# Nanobody variants against an S4 domain-containing protein

The target is an RNA-binding S4 domain-containing protein from Acidobacteriota. The site consists mostly of loops, bordered by a strand and a helix, and offers exposed backbone alongside hydrophobic and acidic side chains.

Target sequence: MDKWLWAARFFKTRAMAAKACDLGRIKSHGTEAKPARDVKAGDMLQIKTEGGDYEVEVLGLSEMRGPAAVAHTLYRETDASKDAREKAAAERKAMQEFMPLPERRPSKRDRRRIIQFRGGR

Starting nanobody (VHH) sequence: EVQLVESGGGVVQPGGSLRLSCAASGFTFSDFALYWYRQAAGIERELIASINIVDISYYADSVKGRFTISRDNSENTMYLQMNSLRAEDTGLYYCVKPRGYGSSPSESKEVWGQGTLVTVSS

Folding the sequences together gives this model.
Amino acid sequence: MDKWLWAARFFKTRAMAAKACDLGRIKSHGTEAKPARDVKAGDMLQIKTEGGDYEVEVLGLSEMRGPAAVAHTLYRETDASKDAREKAAAERKAMQEFMPLPERRPSKRDRRRIIQFRGGR
Amino acid sequence: EVQLVESGGGVVQPGGSLRLSCAASGFTFSDFALYWYRQAAGIERELIASINIVDISYYADSVKGRFTISRDNSENTMYLQMNSLRAEDTGLYYCVKPRGYGSSPSESKEVWGQGTLVTVSS
């Protein structure tokens, strides 16, 4: 599993792909996949990444990491998965343009007035 | 044992056409993505085309629009149709089975054919 995810360019390194498997971020046919789990042609995978969540069908066995265009031929993303990722990206971009952030850090006083939602600071 | 045997190379004039074949055995052909590479003298091997299990293909910019990769799973054979050949297409052409699992551990290895020579000369 981890080698295929790396070859398909879902993760930058094989170690990151193996970690994602160990953290339960990879499912095959709805079941969590261990790093050493075999990949079969036609498998339906659910892949959670920092760049988005993917649902894909395996369209080729390969552990050769080539150019991105080649890697994208190893799978087909479902339309629902693609649409959800595009919608999430568009909403994130719209929020950034609608709520521009100051270039400088807020003062300590500003932090007390603003409810902090960023991980423990 | 996994074997790949290329054929169909030869000498052609610029603008001519050739069809290369890659006969495969010893692995579950229909489960693997497959590749064509070429190597000109004194140059590193170049990936020129790939094909997945539902015939979606990739082409290097140098061959796009002129070359067509295809596969026939019933014959365990991959093809490369080469049109509008140029002198720069001269080289040794390899088919490649990537590393990956198939029905058995013997199918896991990356395998290259011996290559077939294409010479484009005026």
């Amino acid at each position: 599993m981890d080698k295929w995810l790396w070859a398909a360019r879902f993760f930058k390194t094989r170690a990151m792909a193996a970690k994602a498997c160990d953290l339960g971020r990879i499912k095959s046919h709805g079941t969590e996949a261990k790093p050493a789990r075999d990949v079969k042609a036609g498998d339906m995978l659910q892949i959670k990444t920092e760049g988005g969540d993917y649902e894909v069908e395996v369209l080729g066995l390969s552990e050769m990491r080539g150019p991105a265009a080649v890697a994208h031929t190893l799978y087909r993303e479902t339309d629902a998965s693609k649409d959800a990722r595009e919608k999430a990206a568009a909403e994130r971009k719209a929020m950034q343009e609608f709520m521009p952030l100051p270039e400088r850090r807020p003062s300590k006083r500003d932090r007390r007035r603003i409810i902090q939602f960023r991980g423990g600071r | 044992e996994v074997q790949l045997v290329e054929s169909g190379g030869g000498v052609v004039q610029p603008g001519g056409s050739l069809r290369l074949s890659c006969a495969a055995s010893g692995f579950t052909f229909s489960d693997f993505a497959l590749y064509w590479y070429r190597q000109a003298a004194g140059i590193e091997r170049e990936l020129i085309a790939s094909i997945n299990i539902v015939d979606i293909s990739y082409y290097a910019d140098s061959v796009k629009g002129r070359f067509t990769i295809s596969r026939d799973n019933s014959e365990n054979t991959m093809y490369l149709q080469m049109n509008s050949l140029r002198a720069e297409d001269t080289g040794l052409y390899y088919c490649v089975k990537p590393r990956g699992y198939g029905s058995s551990p013997s199918e896991s290895k990356e395998v290259w054919g011996q290559g077939t020579l294409v010479t484009v000369s005026s």

Residues are numbered sequentially along each chain, not by an antibody scheme. All structures and changes in binding come from computation, not experiment. Each candidate carries one replacement in the nanobody and is compared with the reference, the best design up to that point, which is initially the starting sequence.

## Candidate 1: Tyr101Phe

Replacing Tyr101 in CDR3 with phenylalanine is predicted to be very harmful. The tyrosine rests against target Asp38, whereas the candidate cannot be placed on the target with confidence. Only the hydroxyl is removed, which suggests that a wholly nonpolar ring is a poor neighbour for this carboxylate. The starting design remains the reference.

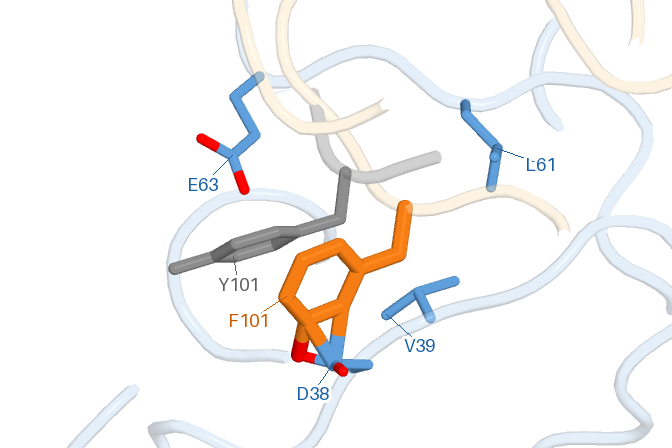
Tyr101Phe near target Asp38 and Glu63, with the old side chain in gray, the new one in orange and target residues in blue. The close-ups each come from a single predicted structure, whose polar contacts are dashed; the text follows the consensus of the predictions, so the two can differ.

## Candidate 2: Ala33Phe

The CDR1 replacement Ala33Phe gives a poorer predicted binder and is not kept. Ala33 forms a backbone-to-backbone hydrogen bond with target Leu61, and no reliable complex emerges with phenylalanine. A large, rigid ring may be hard to accommodate where the two main chains run so close together.

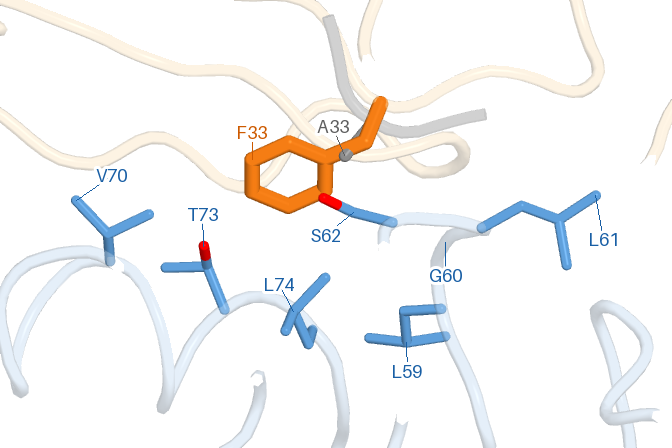
Ala33Phe among target Gly60, Leu61, Val70 and Leu74.

## Candidate 3: Tyr35Phe

With Tyr35Phe, also in CDR1, the nanobody is a much poorer predicted binder. Tyr35 hydrogen-bonds to target Ser62 and packs against target Met64 and Val70. The candidate's binding mode is uncertain, but phenylalanine keeps the ring and cannot make that hydrogen bond, so the hydroxyl appears to matter. Tyr35 is retained.

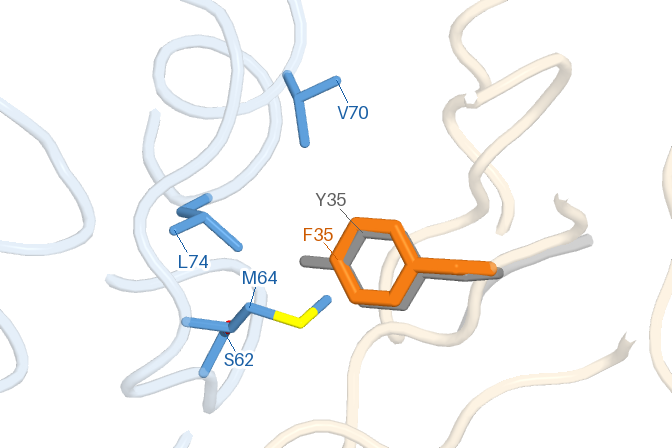
Tyr35Phe with target Ser62, Met64, Val70 and Leu74.

## Candidate 4: Arg99Phe

Arg99Phe in CDR3 is predicted to be strongly harmful, and the reference is unchanged. Arg99 lies against target Glu63, and their backbones share a hydrogen bond. The phenylalanine variant has no well-defined position on the target. A bulky ring beside the acidic side chain may keep the backbones from meeting.

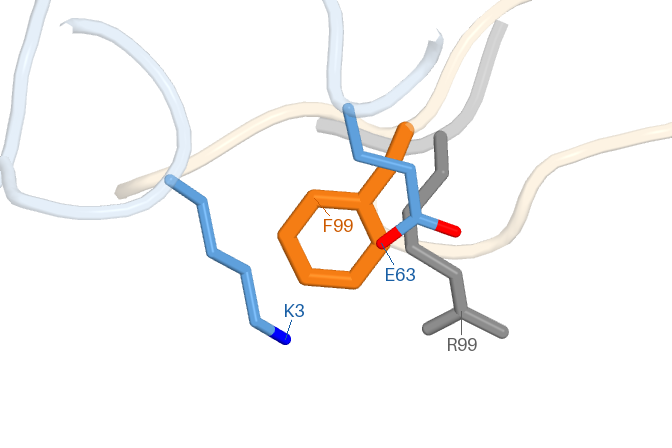
Arg99Phe with target Lys3 and Glu63.

## Candidate 5: Tyr101His

Histidine in place of Tyr101 makes a much better predicted binder. His101 preserves the packing against target Asp38 and adds a hydrogen bond to it. Taken with the phenylalanine result, this suggests that Asp38 favors a well-placed donor: phenylalanine has none, tyrosine carries one at the far tip of its ring, and histidine holds one closer to the backbone. This candidate becomes the reference.

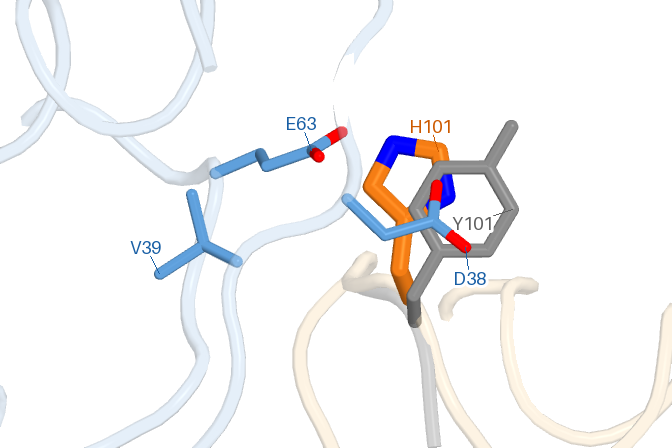
Tyr101His near target Asp38, Val39 and Glu63, with the previous nanobody superposed on the new pose.

## Candidate 6: Tyr35Leu

Tyr35Leu is predicted to be very harmful and is set aside. No dependable pose is obtained for it. Leucine is hydrophobic enough to suit target Met64, but it is shorter than tyrosine and cannot reproduce the hydrogen bond to target Ser62. As with phenylalanine, nonpolar bulk alone seems insufficient here.

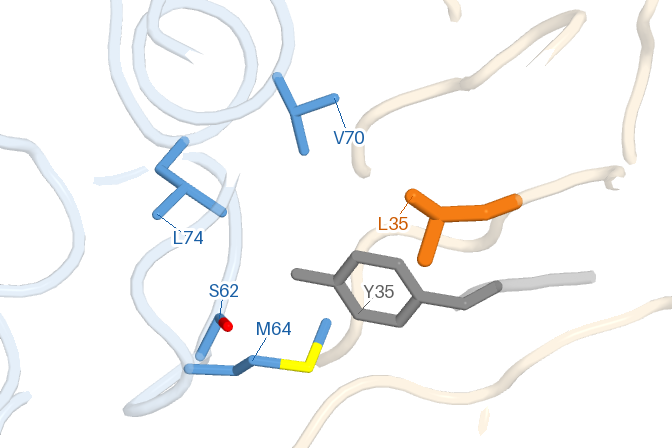
Tyr35Leu alongside target Ser62, Met64, Val70 and Leu74.

## Candidate 7: Ile53Val

Shortening Ile53 in CDR2 to valine yields a poorer predicted binder. Val53 keeps both the backbone hydrogen bond and the packing with target Leu59. It also touches target Ala41, while nanobody Asp31 loses its own contact with that residue. This exchange does not clearly explain the result, although valine has less hydrophobic surface to bury. Ile53 stays.

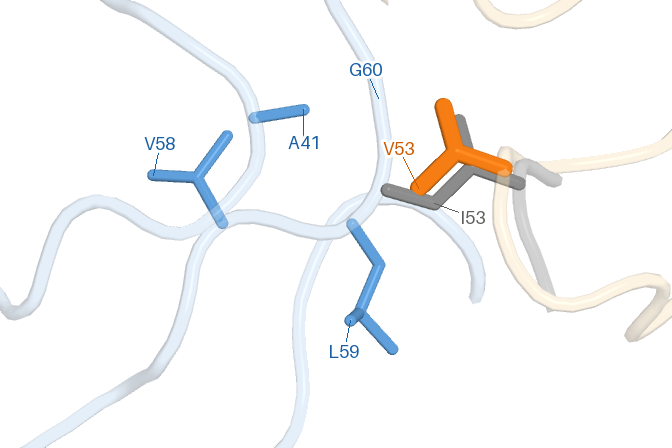
Ile53Val beside target Ala41, Val58, Leu59 and Gly60.

## Candidate 8: Ser57Thr

Ser57Thr in CDR2 is predicted to be harmful and is not carried forward. Serine and threonine both only graze target Thr73, so the contacts do not account for the difference.

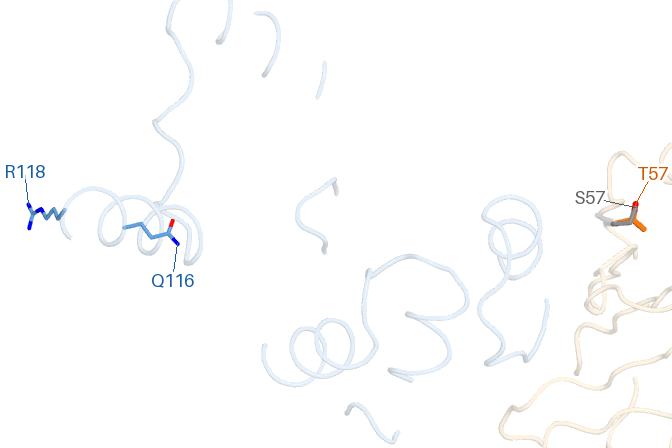
Ser57Thr with target Gln116 and Arg118.

## Candidate 9: Tyr58Arg

The candidate bearing Tyr58Arg in CDR2 is a far poorer predicted binder. In the reference, the tyrosine ring covers Ala69 and Val70 on the target helix; with arginine, the arrangement of the complex is unresolved. These small nonpolar side chains probably suit a flat ring better than a flexible, charged chain. Tyr58 is kept.

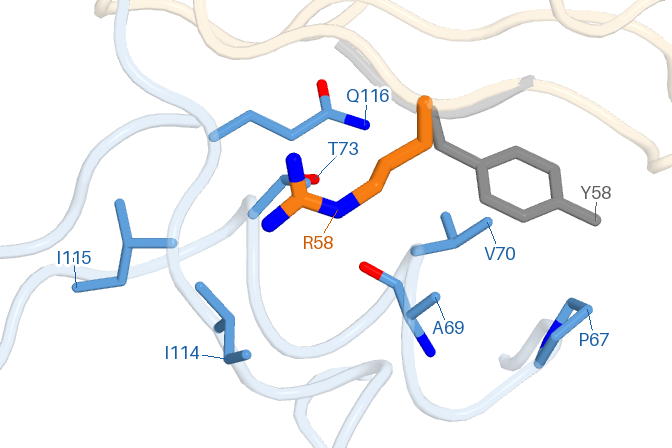
Tyr58Arg near target Pro67, Ala69, Val70 and Thr73, with the variant superposed on the earlier design's pose.

## Candidate 10: Arg99Tyr

Exchanging Arg99 for tyrosine is predicted to be severely harmful, so the reference stands. Arginine's packing and backbone hydrogen bond with target Glu63 give way to a model too uncertain to interpret. Both aromatic replacements fare badly here, which points to the ring itself as the likely difficulty, with or without a hydroxyl.

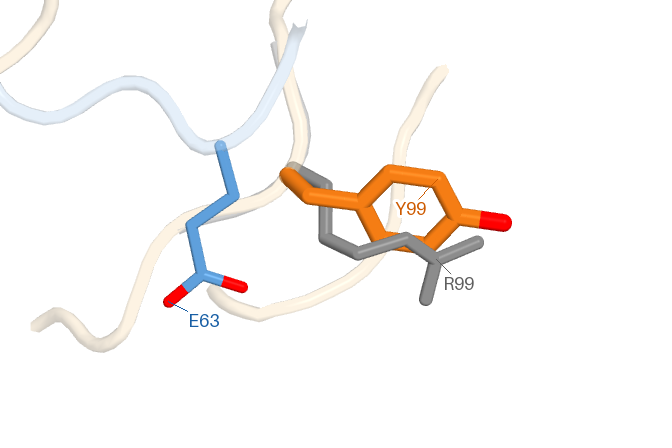
Arg99Tyr beside target Glu63.

## Candidate 11: Asp31Ile

Asp31Ile in CDR1 produces a much poorer predicted binder and is dropped. Asp31 touches target Ala41 and Leu61 and makes a main-chain hydrogen bond with the latter. Isoleucine might seem a natural match for these nonpolar neighbours, yet the candidate finds no convincing placement. Its branching next to the backbone, or the loss of a small polar group, may disturb the loop.

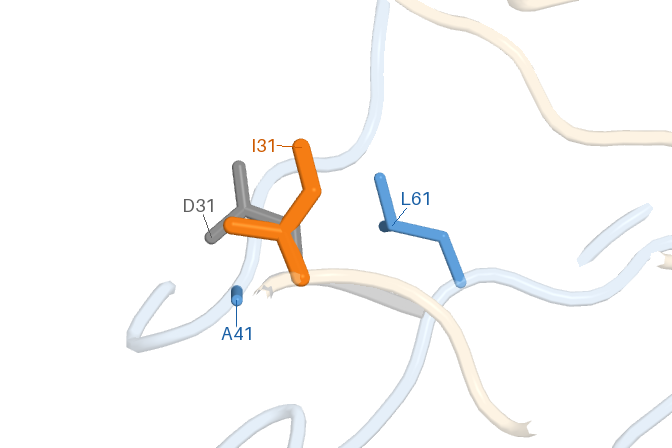
Asp31Ile with target Ala41 and Leu61.

## Candidate 12: Asn52Phe

In CDR2, Asn52Phe is predicted to be highly harmful. Asn52 sits against target Leu59 and Thr73 and hydrogen-bonds to the Thr73 backbone. Contacts cannot be assigned reliably for phenylalanine, which lacks the polar amide and may be too large for the space. Asparagine is retained.

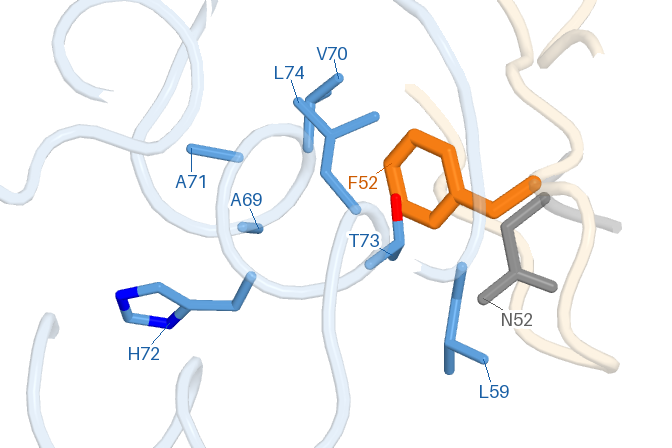
Asn52Phe near target Leu59, Val70, Thr73 and Leu74, with the variant overlaid on the earlier design's pose.

## Candidate 13: Arg99Gly

Removing the side chain through Arg99Gly is predicted to be helpful. Gly99 gives up the packing against target Glu63 but keeps the backbone hydrogen bond, so the main chain appears to be what counts at this position. Glycine may let CDR3 adopt the required shape with less strain than arginine, while aromatic rings may obstruct it. The new reference carries Tyr101His and Arg99Gly.

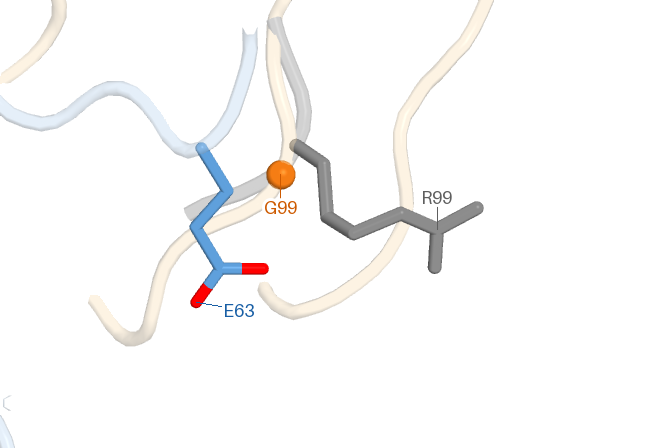
Arg99Gly next to target Glu63.

## Candidate 14: Glu110Asn

Glu110Asn in CDR3 is predicted to be harmless, with no clear benefit. Asparagine lies against target Met64 just as glutamate does, and nanobody Tyr35 picks up a contact with target Val70 that the current reference lacks. The negative charge at this position therefore seems dispensable. The reference keeps Glu110.

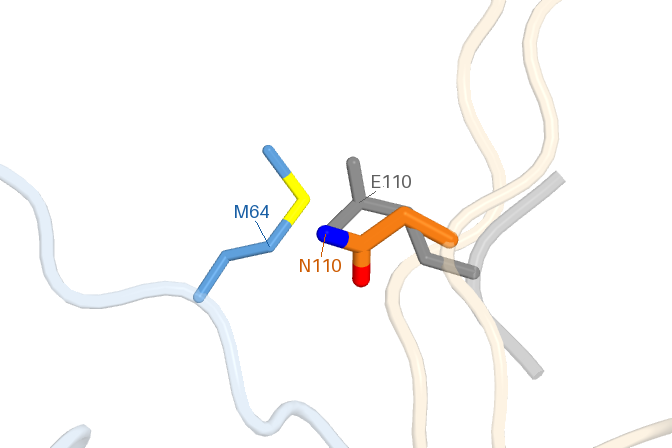
Glu110Asn beside target Met64.

## Candidate 15: Asp31Arg

A much poorer predicted binder results from Asp31Arg, which is not adopted. Arg31 retains the contact with target Ala41 and the backbone hydrogen bond with target Leu61, but no longer packs against Leu61. That loss may not explain so large an effect; the longer side chain and reversed charge could also contribute.

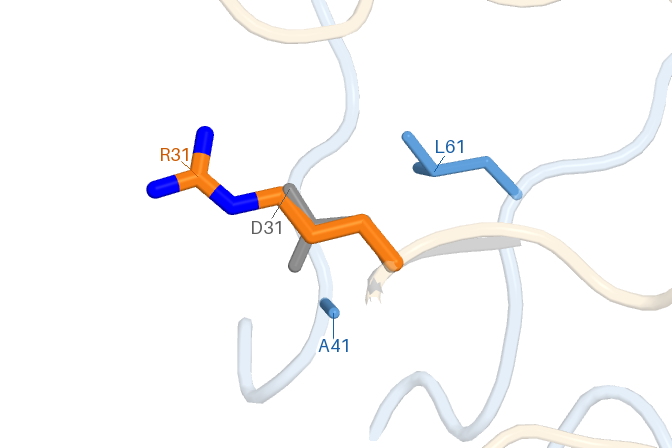
Asp31Arg near target Ala41 and Leu61.

## Candidate 16: Ala33Leu

With Ala33Leu, the nanobody is a better predicted binder. Leu33 maintains the backbone hydrogen bond with target Leu61 and reaches target Gly60 and Leu74, although nanobody Asn52 loses contact with target Leu59. Leucine probably fills hydrophobic space that alanine leaves empty, with a shape that fits better than the phenylalanine ring tried in the starting design. The replacement joins Tyr101His and Arg99Gly in the reference.

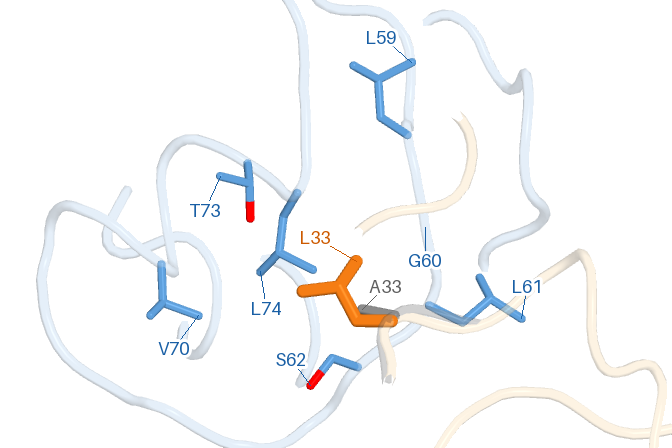
Ala33Leu among target Gly60, Leu61, Val70 and Leu74.

## Candidate 17: Asp31Ser

Serine in place of Asp31 leaves predicted binding essentially unchanged. Ser31 keeps the packing and backbone hydrogen bond with target Leu61 while giving up target Ala41. Set beside isoleucine and arginine, this suggests that the position needs a small polar residue, though not necessarily a charged one. Asp31 remains in the reference.

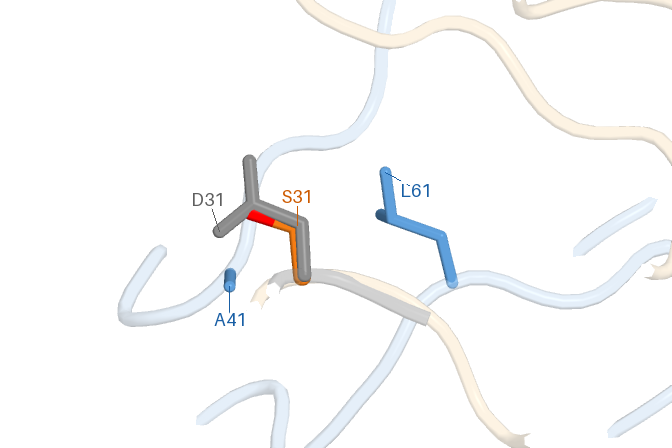
Asp31Ser alongside target Ala41 and Leu61.

## Candidate 18: Asn52Tyr

Asn52Tyr is predicted to be very harmful and is not kept. In the reference, Asn52 rests on target Thr73 and hydrogen-bonds to its backbone, whereas the tyrosine variant yields no trustworthy complex. Tyrosine can donate a hydrogen bond, but from much farther out. Together with the phenylalanine result, this implies that there is little room for an aromatic ring.

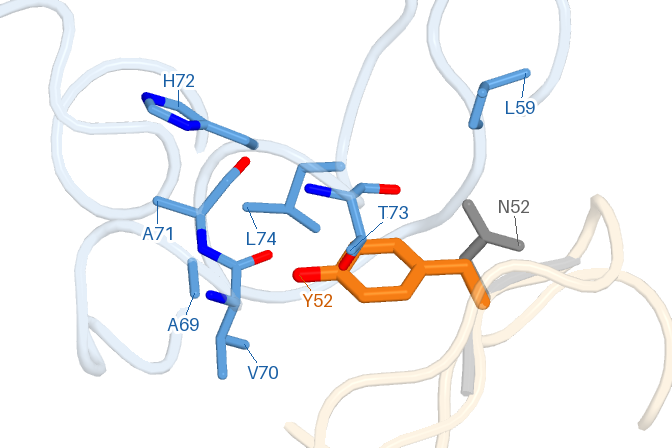
Asn52Tyr near target Leu59, Val70, Thr73 and Leu74, with the variant superposed on the earlier design's pose.

## Ala33Leu, Arg99Gly and Tyr101His combined

The best design overall is candidate 16, which carries Ala33Leu, Arg99Gly and Tyr101His. It is a much better predicted binder than the starting nanobody, and its interface is modelled with confidence.

Final nanobody sequence: EVQLVESGGGVVQPGGSLRLSCAASGFTFSDFLLYWYRQAAGIERELIASINIVDISYYADSVKGRFTISRDNSENTMYLQMNSLRAEDTGLYYCVKPGGHGSSPSESKEVWGQGTLVTVSS

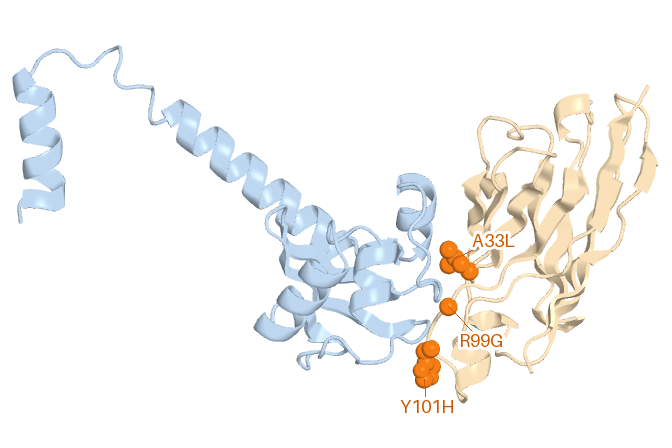
The whole final complex, with the target in pale blue, the nanobody in pale orange and the side chains that differ from the start as orange spheres.

## What the predictions favor at this site

The predictions favor a binder that pairs its backbone with the target loop running from Leu59 to Glu63. Nanobody positions 31 and 33 bond to target Leu61, position 53 to target Leu59, and position 99 to target Glu63. Although these are main-chain bonds, the side chains still matter. The preferred residues are a small polar aspartate or serine at 31, leucine reaching target Gly60 and Leu74 at 33, isoleucine over valine at 53, and glycine at 99.

Around this backbone pairing, the favored side chains place a hydrogen-bonding group at a suitable distance: nanobody His101 to target Asp38, Tyr35 to target Ser62, and Asn52 to the backbone of target Thr73. Packing completes the modelled interface, with nanobody Tyr58 over target Ala69 and Val70, and target Met64 surrounded by nanobody Tyr35, Tyr37, Val96, Pro98 and Glu110, the last of which can also be asparagine. Nanobody Phe32, Leu47 and Val54 touch target Leu61, Pro67 and Leu59, respectively, though no candidate tests them.

The predictions disfavor aromatic rings at nanobody positions 52 and 99, phenylalanine at 33, isoleucine or arginine at 31, arginine at 58 and, for unclear reasons, threonine at 57. They also disfavor purely nonpolar side chains at 35 and 101. Added hydrophobic bulk is favored where it appears to fill available space and leaves the hydrogen bonds intact.